# Shaping a nanobody against the octanoyltransferase LipM

The starting design is a 117-residue nanobody (VHH) that sits against a largely helical patch of the octanoyltransferase LipM from Mariniblastus fucicola. All structures and outcomes here are computed predictions, not measurements.

Target sequence: MAIDQAILESTVASGRTTLRFYGWSPATLSLGYFQKVADRQSHSPSESCPIVRRASGGGAIVHDDELTYSLCVATKGSIAKANAGLYDLVHNAILAALSEQGIAAELYEAAPDQEVKASKADPFLCFERRAVGDIILDGAKVGGSAQRRLKNALIQHGSLLLSRSRFAPELPGLKELSGKPIDESRLIESISAKVADAMQVKFVIGELSTDELNRAAEVESERFGSESWLNKK

Starting design: DVQLVESGGGVVQPGGSLRLSCVASGYTGSFYIMGWYRQAPGKEREKVAHINSKGITYYADSAKGRFTISRDESKNTVYLQMNSLRPEDTAAYYCRAIGSRNLKSYWGQGTLVTVSS

The two are predicted to dock like this:
């Protein structure tokens, strides 16, 4: 999270597009911004996981055997149009890349009149919830994303469940649902190439700058790693 | 502007066959995925079949063994051969495609299939 914040801040100045893929070690429970820390007690399989709070909303995520991504871009024109365009762009890239490995996921589509309320019955886990554009395989959510803005820059980040976590045994991943091994390297290459083509950019392998590393450490100590941030709710 | 235009719908008796076509125009690339969805009255839209640019296919359980999807890359066209039609196949059938150059989803306006005795 701190690295993503540092890159987002760097994007404001540079206008550079950055796409990252990463995993989690150890398995970690991330709370949405508005979730209460005490709510984790309702989910005993994840009780031993380290806990963090996201700056984005939504339900809790057990980060384990997943492909996590972040895409930072400079925005132009309407933020609402930029947000919607980027969401579909990345999720359609994921669908196309999965189809190359014989996996037929789809985007969740619900009639607007059936989404009538924010509900207190919303499941604790984000991957038991549904939003338009979520990645679905055999009726289960396997992919979701959230967006956040800073000035004229946007970050979209999300998770694609590769396999079931023992810390969230109710959530199947691509392996369980498809019955197929996932070639993660091919998936990353395919998603990266498709996003690059659609955005009319060329991605090169890069490292974080010294300034970005220093800023990430600063943000970690002052925000995402602090007890006051975690316990805001 | 990109348009997907479906054709081949109609009224048919149970056990009959129809072949749906969807032609994409106004798009200068290929599509990563082309497919068919359907929506029956009072129900949510559901995926029926898709085919990707490598010829890998998917069929919903309700379509397996009865429907065949195919595509003609030279014409940017996808077909759905529907055999052994049942009254529960009655729906509006929609073409969907994901553009390879822009990653946009495109939808057709639909073609109506009615299966009744």
């Amino acid at each position: 999270m701190a690295i993503d914040q540092a890159i987002l801040e760097s994007t404001v100045a540079s206008g550079r597009t950055t796409l990252r893929f990463y995993g989690w070690s150890p398995a970690t429970l991330s709370l949405g911004y508005f979730q209460k820390v005490a709510d984790r007690q309702s989910h005993s399989p994840s009780e031993s996981c380290p806990i963090v709070r996201r700056a984005s909303g939504g339900g809790a995520i057990v980060h384990d055997d997943e492909l996590t991504y972040s895409l930072c871009v400079a925005t132009k024109g309407s933020i609402a149009k930029a947000n919607a365009g980027l969401y579909d762009l990345v999720h359609n890239a994921i669908l196309a890349a999965l189809s190359e490995q014989g996996i037929a996921a789809e985007l969740y589509e619900a009639a607007p009149d059936q989404e009538v309320k924010a509900s207190k019955a919303d499941p604790f886990l984000c991957f038991e919830r549904r939003a338009v554009g979520d990645i679905i395989l055999d009726g289960a959510k396997v992919g979701g994303s959230a967006q956040r803005r800073l000035k004229n820059a946007l970050i979209q980040h999300g998770s694609l469940l590769l396999s079931r976590s023992r810390f969230a045994p109710e959530l199947p991943g691509l392996k369980e649902l498809s019955g197929k091994p996932i070639d993660e390297s091919r998936l990353i290459e395919s998603i990266s190439a498709k996003v690059a083509d659609a955005m009319q950019v060329k991605f090169v392998i890069g490292e974080l700058s010294t300034d970005e590393l220093n800023r990430a450490a600063e943000v970690e100590s002052e925000r995402f790693g602090s007890e006051s941030w975690l316990n805001k709710k | 502007d990109v348009q997907l235009v479906e054709s081949g719908g109609g009224v048919v008796q149970p056990g009959g066959s129809l072949r749906l076509s969807c032609v994409a125009s106004g798009y200068t690339g290929s599509f990563y995925i082309m497919g068919w969805y359907r929506q029956a009255p009072g129900k949510e839209r559901e995926k029926v079949a898709h085919i990707n640019s490598k010829g890998i296919t998917y069929y919903a359980d309700s379509a397996k063994g009865r429907f065949t999807i195919s595509r003609d890359e030279s014409k940017n066209t996808v077909y759905l051969q529907m055999n052994s039609l049942r009254p529960e196949d009655t729906a509006a059938y929609y073409c969907r495609a994901i553009g390879s150059r822009n990653l946009k989803s495109y939808w057709g306006q639909g073609t109506l299939v009615t299966v009744s005795s």

Numbering is sequential along each chain and follows no antibody scheme. In the binder's CDR3, L103 lies among the target's helical residues L89, N92, A93, K194 and A198, while I98 rests on target N92 and L95. Binder S105 and the backbone of L103 hydrogen-bond to that same N92. In CDR1, Y32 meets target A96 and K194, and I33 meets target S99.

In CDR2, N52 hydrogen-bonds to target S99, I56 leans on target E100, and H50 and Y58 cover the target's loop residue A104. From the framework, K47 bonds to the backbone of target A105, and W107 touches target E109.

Each round makes a change to the parent, meaning the best design so far.

## The CDR loops along the target's helices

Round 1 makes the change N52E in CDR2, and the predicted binding outlook is strongly negative. The parent's asparagine hydrogen-bonds to the side chain and backbone of target S99, whereas the variant has no reliable modelled position. An amide can both donate and accept hydrogen bonds, but a carboxylate only accepts them, so the longer, charged glutamate is probably a poor partner here. N52 stays.

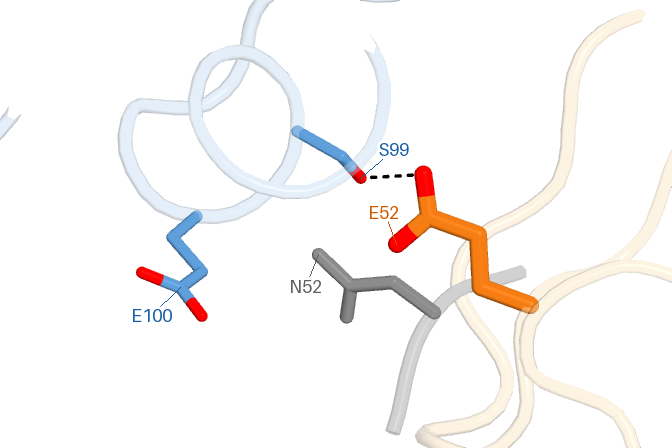
N52E beside target S99 and E100, with the old side chain in gray, the new one in orange and target residues in blue. Only one of the repeated predictions is pictured each time, with dashes for its possible hydrogen bonds; the text follows the consensus of the predictions, so the two can differ.

Round 2 tries N102E in CDR3, and the takeaway is that predicted binding deteriorates. The asparagine only grazes target A198, and with glutamate the arrangement of the complex becomes uncertain. So light a contact does little to explain the loss, and the change is dropped.

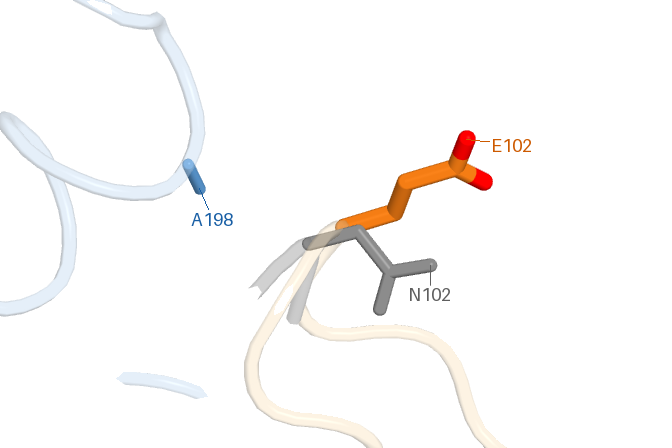
N102E shown with target A198.

Round 3 brings Y32V to CDR1. Compared with the parent, this binder shows a loss of predicted affinity. Tyrosine lies against target A96 and K194, but the valine variant cannot be placed with confidence. A broad ring can cover an alanine methyl group and the hydrocarbon stem of a lysine together, a span that valine probably cannot match. The parent is kept.

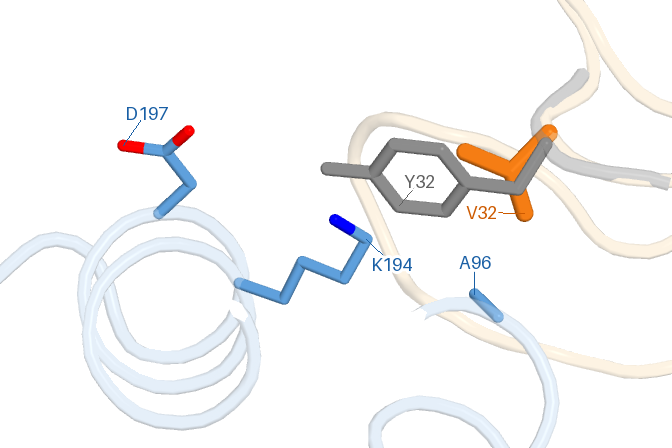
Y32V shown with target A96, K194 and D197.

In round 4, following I56Q in CDR2, computed affinity increases over the parent's. Isoleucine presses on target E100, while glutamine only brushes S99 and E100, and binder K54 now settles against E100. A polar amide may suit this acidic neighbourhood better than a hydrophobic branch, and may leave room for the lysine to approach. I56Q is carried forward.

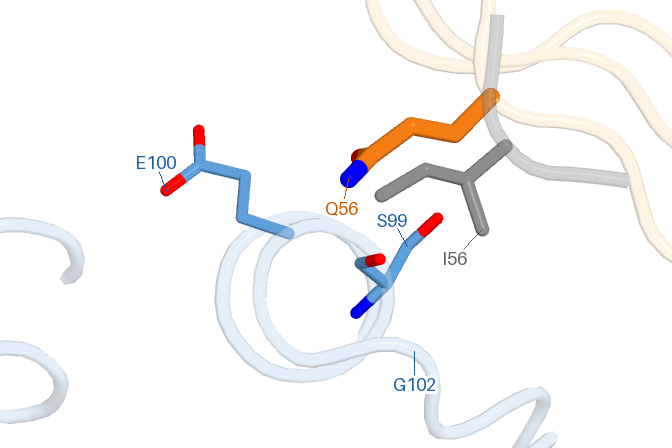
I56Q shown with target S99, E100 and G102.

## CDR3 around target N92

Round 5 tests I98L, for which the modelled binding outlook is strongly negative. Isoleucine sits against target N92 and L95, and the leucine variant finds no dependable placement. The two side chains are the same size but branch at different carbons, so shape may matter in this parent, although the contacts do not show how. I98 remains.

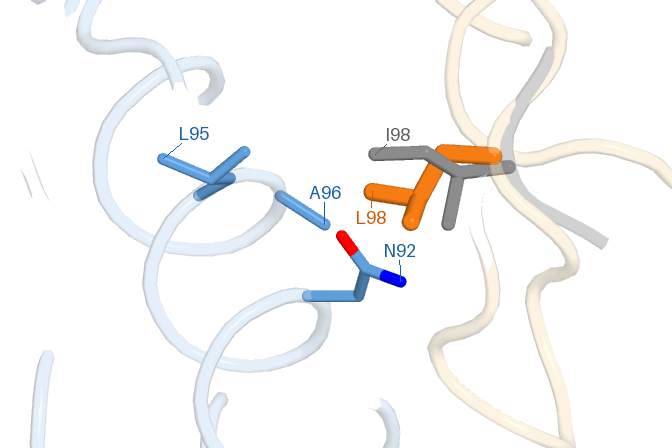
I98L laid onto the earlier design's pose, with target N92, L95 and A96.

For L103I, in round 6, the takeaway is that predicted binding deteriorates sharply. Leucine nestles among target L89, N92, A93, K194 and A198, with its backbone bonded to N92. With isoleucine, no trustworthy pose emerges. Moving the branch next to the backbone plausibly spoils a close fit between the helices, and the change is discarded.

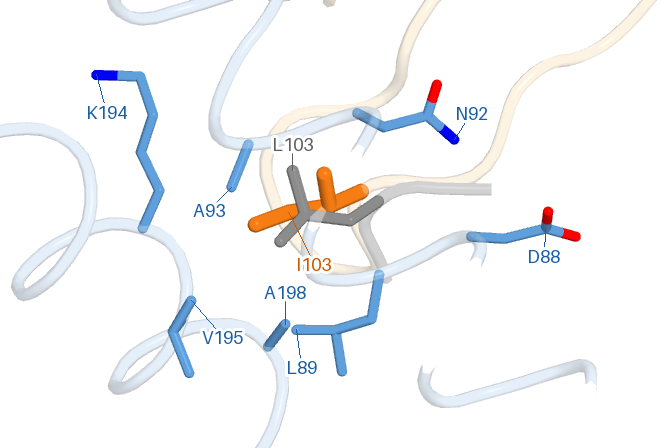
L103I shown with target L89, N92, A93, K194, A198 and their neighbours.

Round 7 introduces S105L, and relative to the parent the binder shows a gain in predicted affinity. Serine's hydrogen bond to target N92 gives way to glancing contact with N92 and L107. Elsewhere, binder K47 trades its bond to the backbone of target A105 for a salt bridge with E106. Binder Y37 also hydrogen-bonds to E106, and binder I33 gains contact with target A96.

Since the leucine itself touches so little, the benefit may come from a small resettling that brings the framework onto the target's strand. The parent now carries I56Q+S105L.

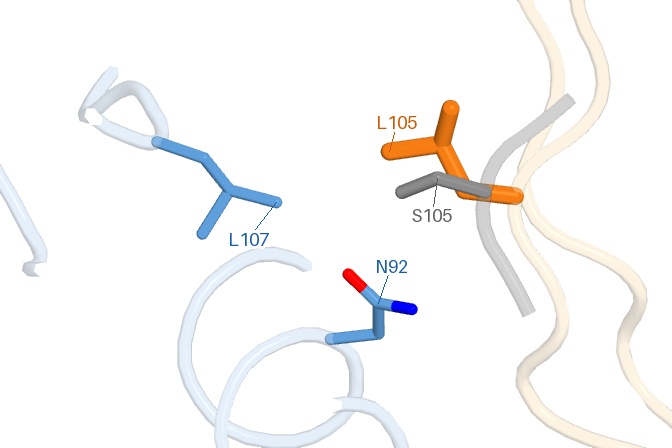
S105L shown with target N92 and L107.

In round 8, following L103F, expected affinity falls far below the parent's. Leucine's packing between the target helices is replaced by a complex too uncertain to interpret. Phenylalanine is also hydrophobic, but its rigid ring is probably too bulky for the space bounded by target L89, A93 and A198. The parent stands.

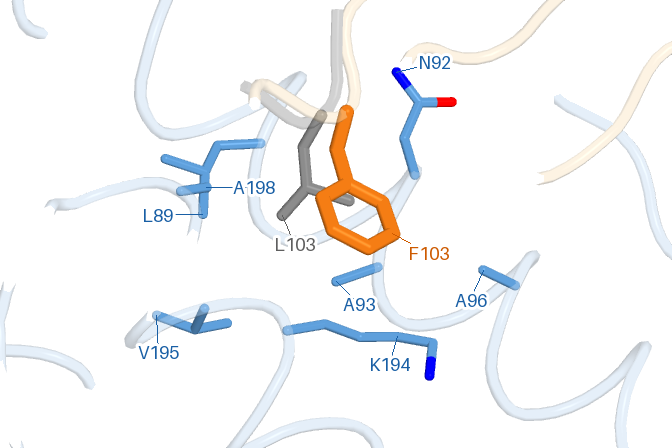
L103F shown with target L89, N92, A93, A96, K194, V195 and A198.

Round 9 makes L103G, and the computed binding outlook is strongly negative. Glycine removes the side chain that fills this space, and the binder has no convincing position on the target. It could in principle keep the backbone bond to target N92, but it probably leaves a gap and loosens the loop. L103 is retained.

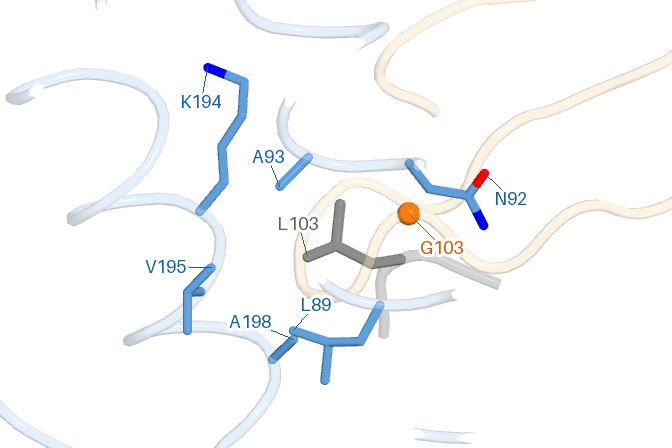
L103G laid onto the earlier design's pose, with target L89, N92, A93, K194, V195 and A198.

## The tyrosines of CDR1 and CDR2

Round 10 tries Y32T, and the takeaway is that modelled binding deteriorates. Threonine keeps the contact with target A96 but loses the one with K194. Valine has a similar shape and also fares worse than tyrosine, which suggests that the shared problem is short reach, whatever the polarity. Y32 stays.

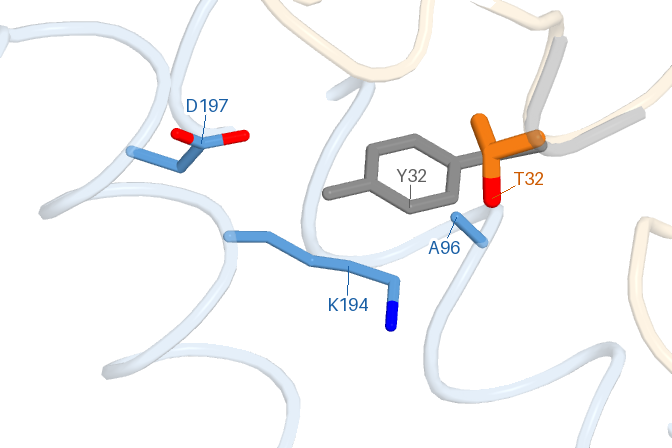
Y32T shown with target A96, K194 and D197.

Round 11 tests Y58L. Set against the parent, this binder shows a loss of predicted affinity. Leucine still meets target A104 and adds G102, while binder H50 gains a hydrogen bond to target S99. These contacts do not account for the decline, though a flat ring may cover the target's loop better than a branched chain. The change is not kept.

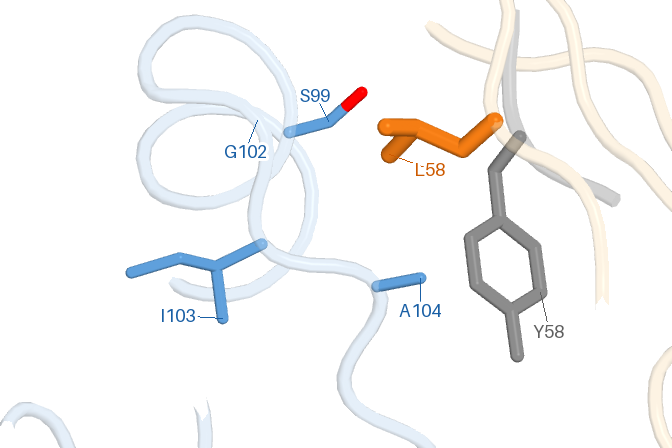
Y58L shown with target S99, G102, I103 and A104.

## The helical face beneath CDR3 and CDR1

In round 12, following N102D, predicted affinity increases relative to the parent. Asparagine skims target A198, and aspartate skims both A198 and L89, a difference too small to explain the gain. Negative charge alone is an unlikely reason, because glutamate fares worse in round 2. The shorter side chain may position that charge better, but the two rounds also have different parents. The parent becomes I56Q+N102D+S105L.

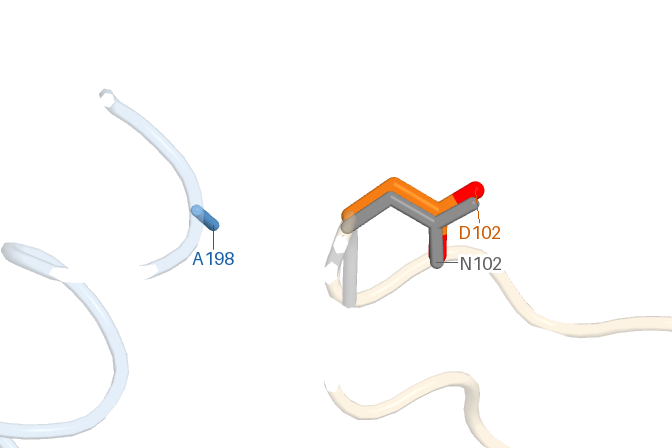
N102D shown with target A198.

Round 13 applies L103F to this new parent, and the predicted binding outlook is strongly negative. Where leucine fits between the helices and holds target N92 through its backbone, phenylalanine again yields no credible arrangement. The neighbouring aspartate apparently does nothing to make room for the ring, and leucine stays.

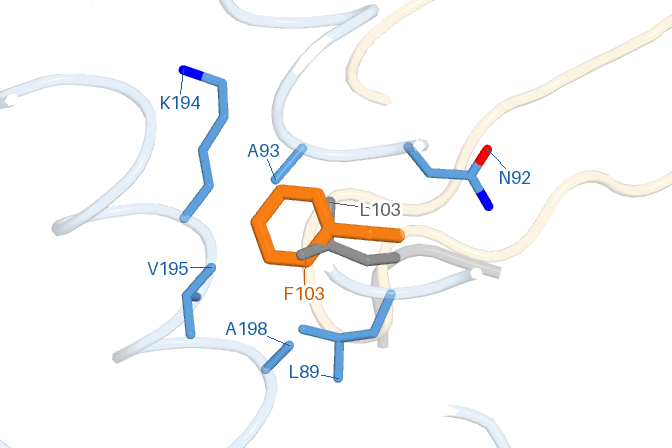
L103F laid onto the earlier design's pose, with target L89, N92, A93, K194, V195 and A198.

For I33W, in round 14, the takeaway is that computed binding deteriorates greatly. Isoleucine sits snugly on target A96 and S99, which tryptophan hardly reaches despite its size. Binder Y37 loses its packing and hydrogen bond with target E106, and binder K47 leaves its salt bridge there for the backbone of A105.

New links appear, a hydrogen bond from binder H50 to target S99 and a salt bridge from binder R96 to target E109, but they evidently do not compensate. The large indole probably shifts the binder away from its fit on the strand. I33 is kept.

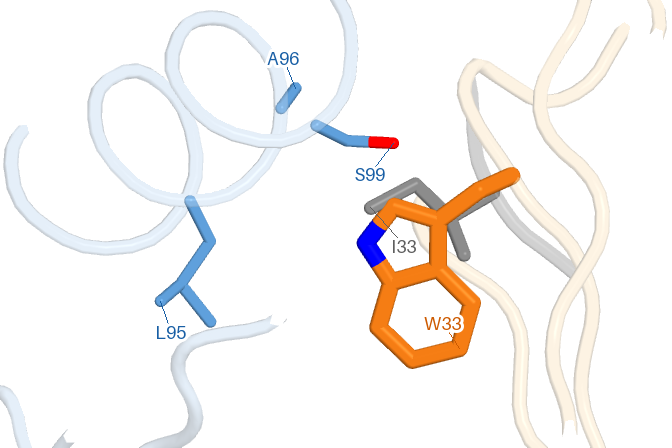
I33W shown with target L95, A96 and S99.

Round 15 returns to I98L, and compared with the parent the binder shows essentially no change in predicted affinity. Leucine holds on to target N92 but loses L95. Binder L105 now rests on N92, while binder I33 loses its packing against target A96, so gains and losses may roughly cancel.

The same change is very costly in round 5, before S105L and N102D are present. Its effect therefore seems to depend on its surroundings, though neither of those changes can be credited alone. The parent keeps I98.

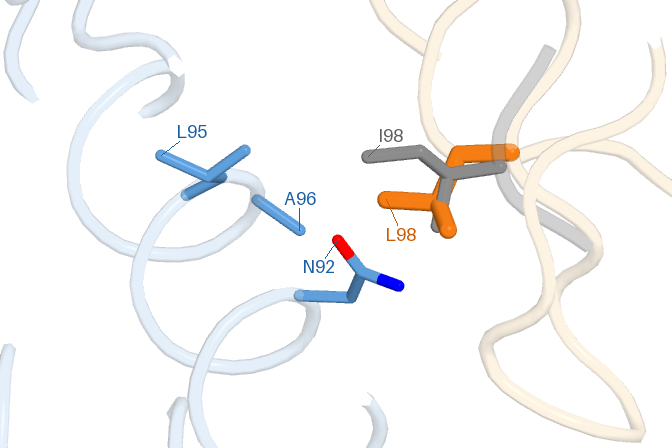
I98L shown with target N92, L95 and A96.

## The whole interface

The best design carries I56Q+N102D+S105L and is predicted to bind far better than the starting design, with a confidently modelled interface.

Final design: DVQLVESGGGVVQPGGSLRLSCVASGYTGSFYIMGWYRQAPGKEREKVAHINSKGQTYYADSAKGRFTISRDESKNTVYLQMNSLRPEDTAAYYCRAIGSRDLKLYWGQGTLVTVSS

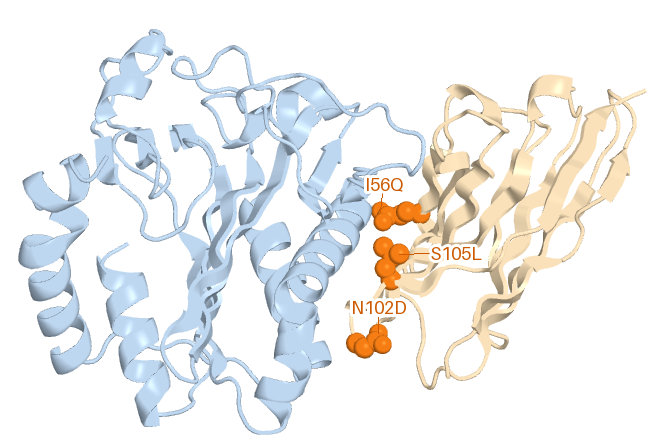
The whole final complex, with the target in pale blue, the binder in pale orange and the side chains changed by I56Q+N102D+S105L as orange spheres.

On the target's helices, the predictions favor hydrophobic side chains of the right shape. Binder position 103 calls for leucine, with isoleucine, phenylalanine and glycine all far worse. Position 33 favors isoleucine over bulky tryptophan, and isoleucine is the safer choice at 98, where tolerance of leucine depends on context. Tyrosines at 32 and 58 are preferred to the smaller replacements tried.

Around this packing, the predictions favor polar partners. In the final model, binder N52 hydrogen-bonds to target S99, and binder Q56 to the backbone of target E100. Binder K54 forms a salt bridge with E100, although it also lies near the like charge of target R186. Binder Y37, K47 and R96 gather around target E106, and binder R45 pairs with target E109, though none of these binder positions is varied directly.

At the lightly touching CDR3 positions, the predictions favor aspartate at 102 and leucine at 105, perhaps for indirect reasons. They argue against glutamate at 52 or 102, against shortening the tyrosines, and against assuming that another hydrophobic residue can stand in for L103.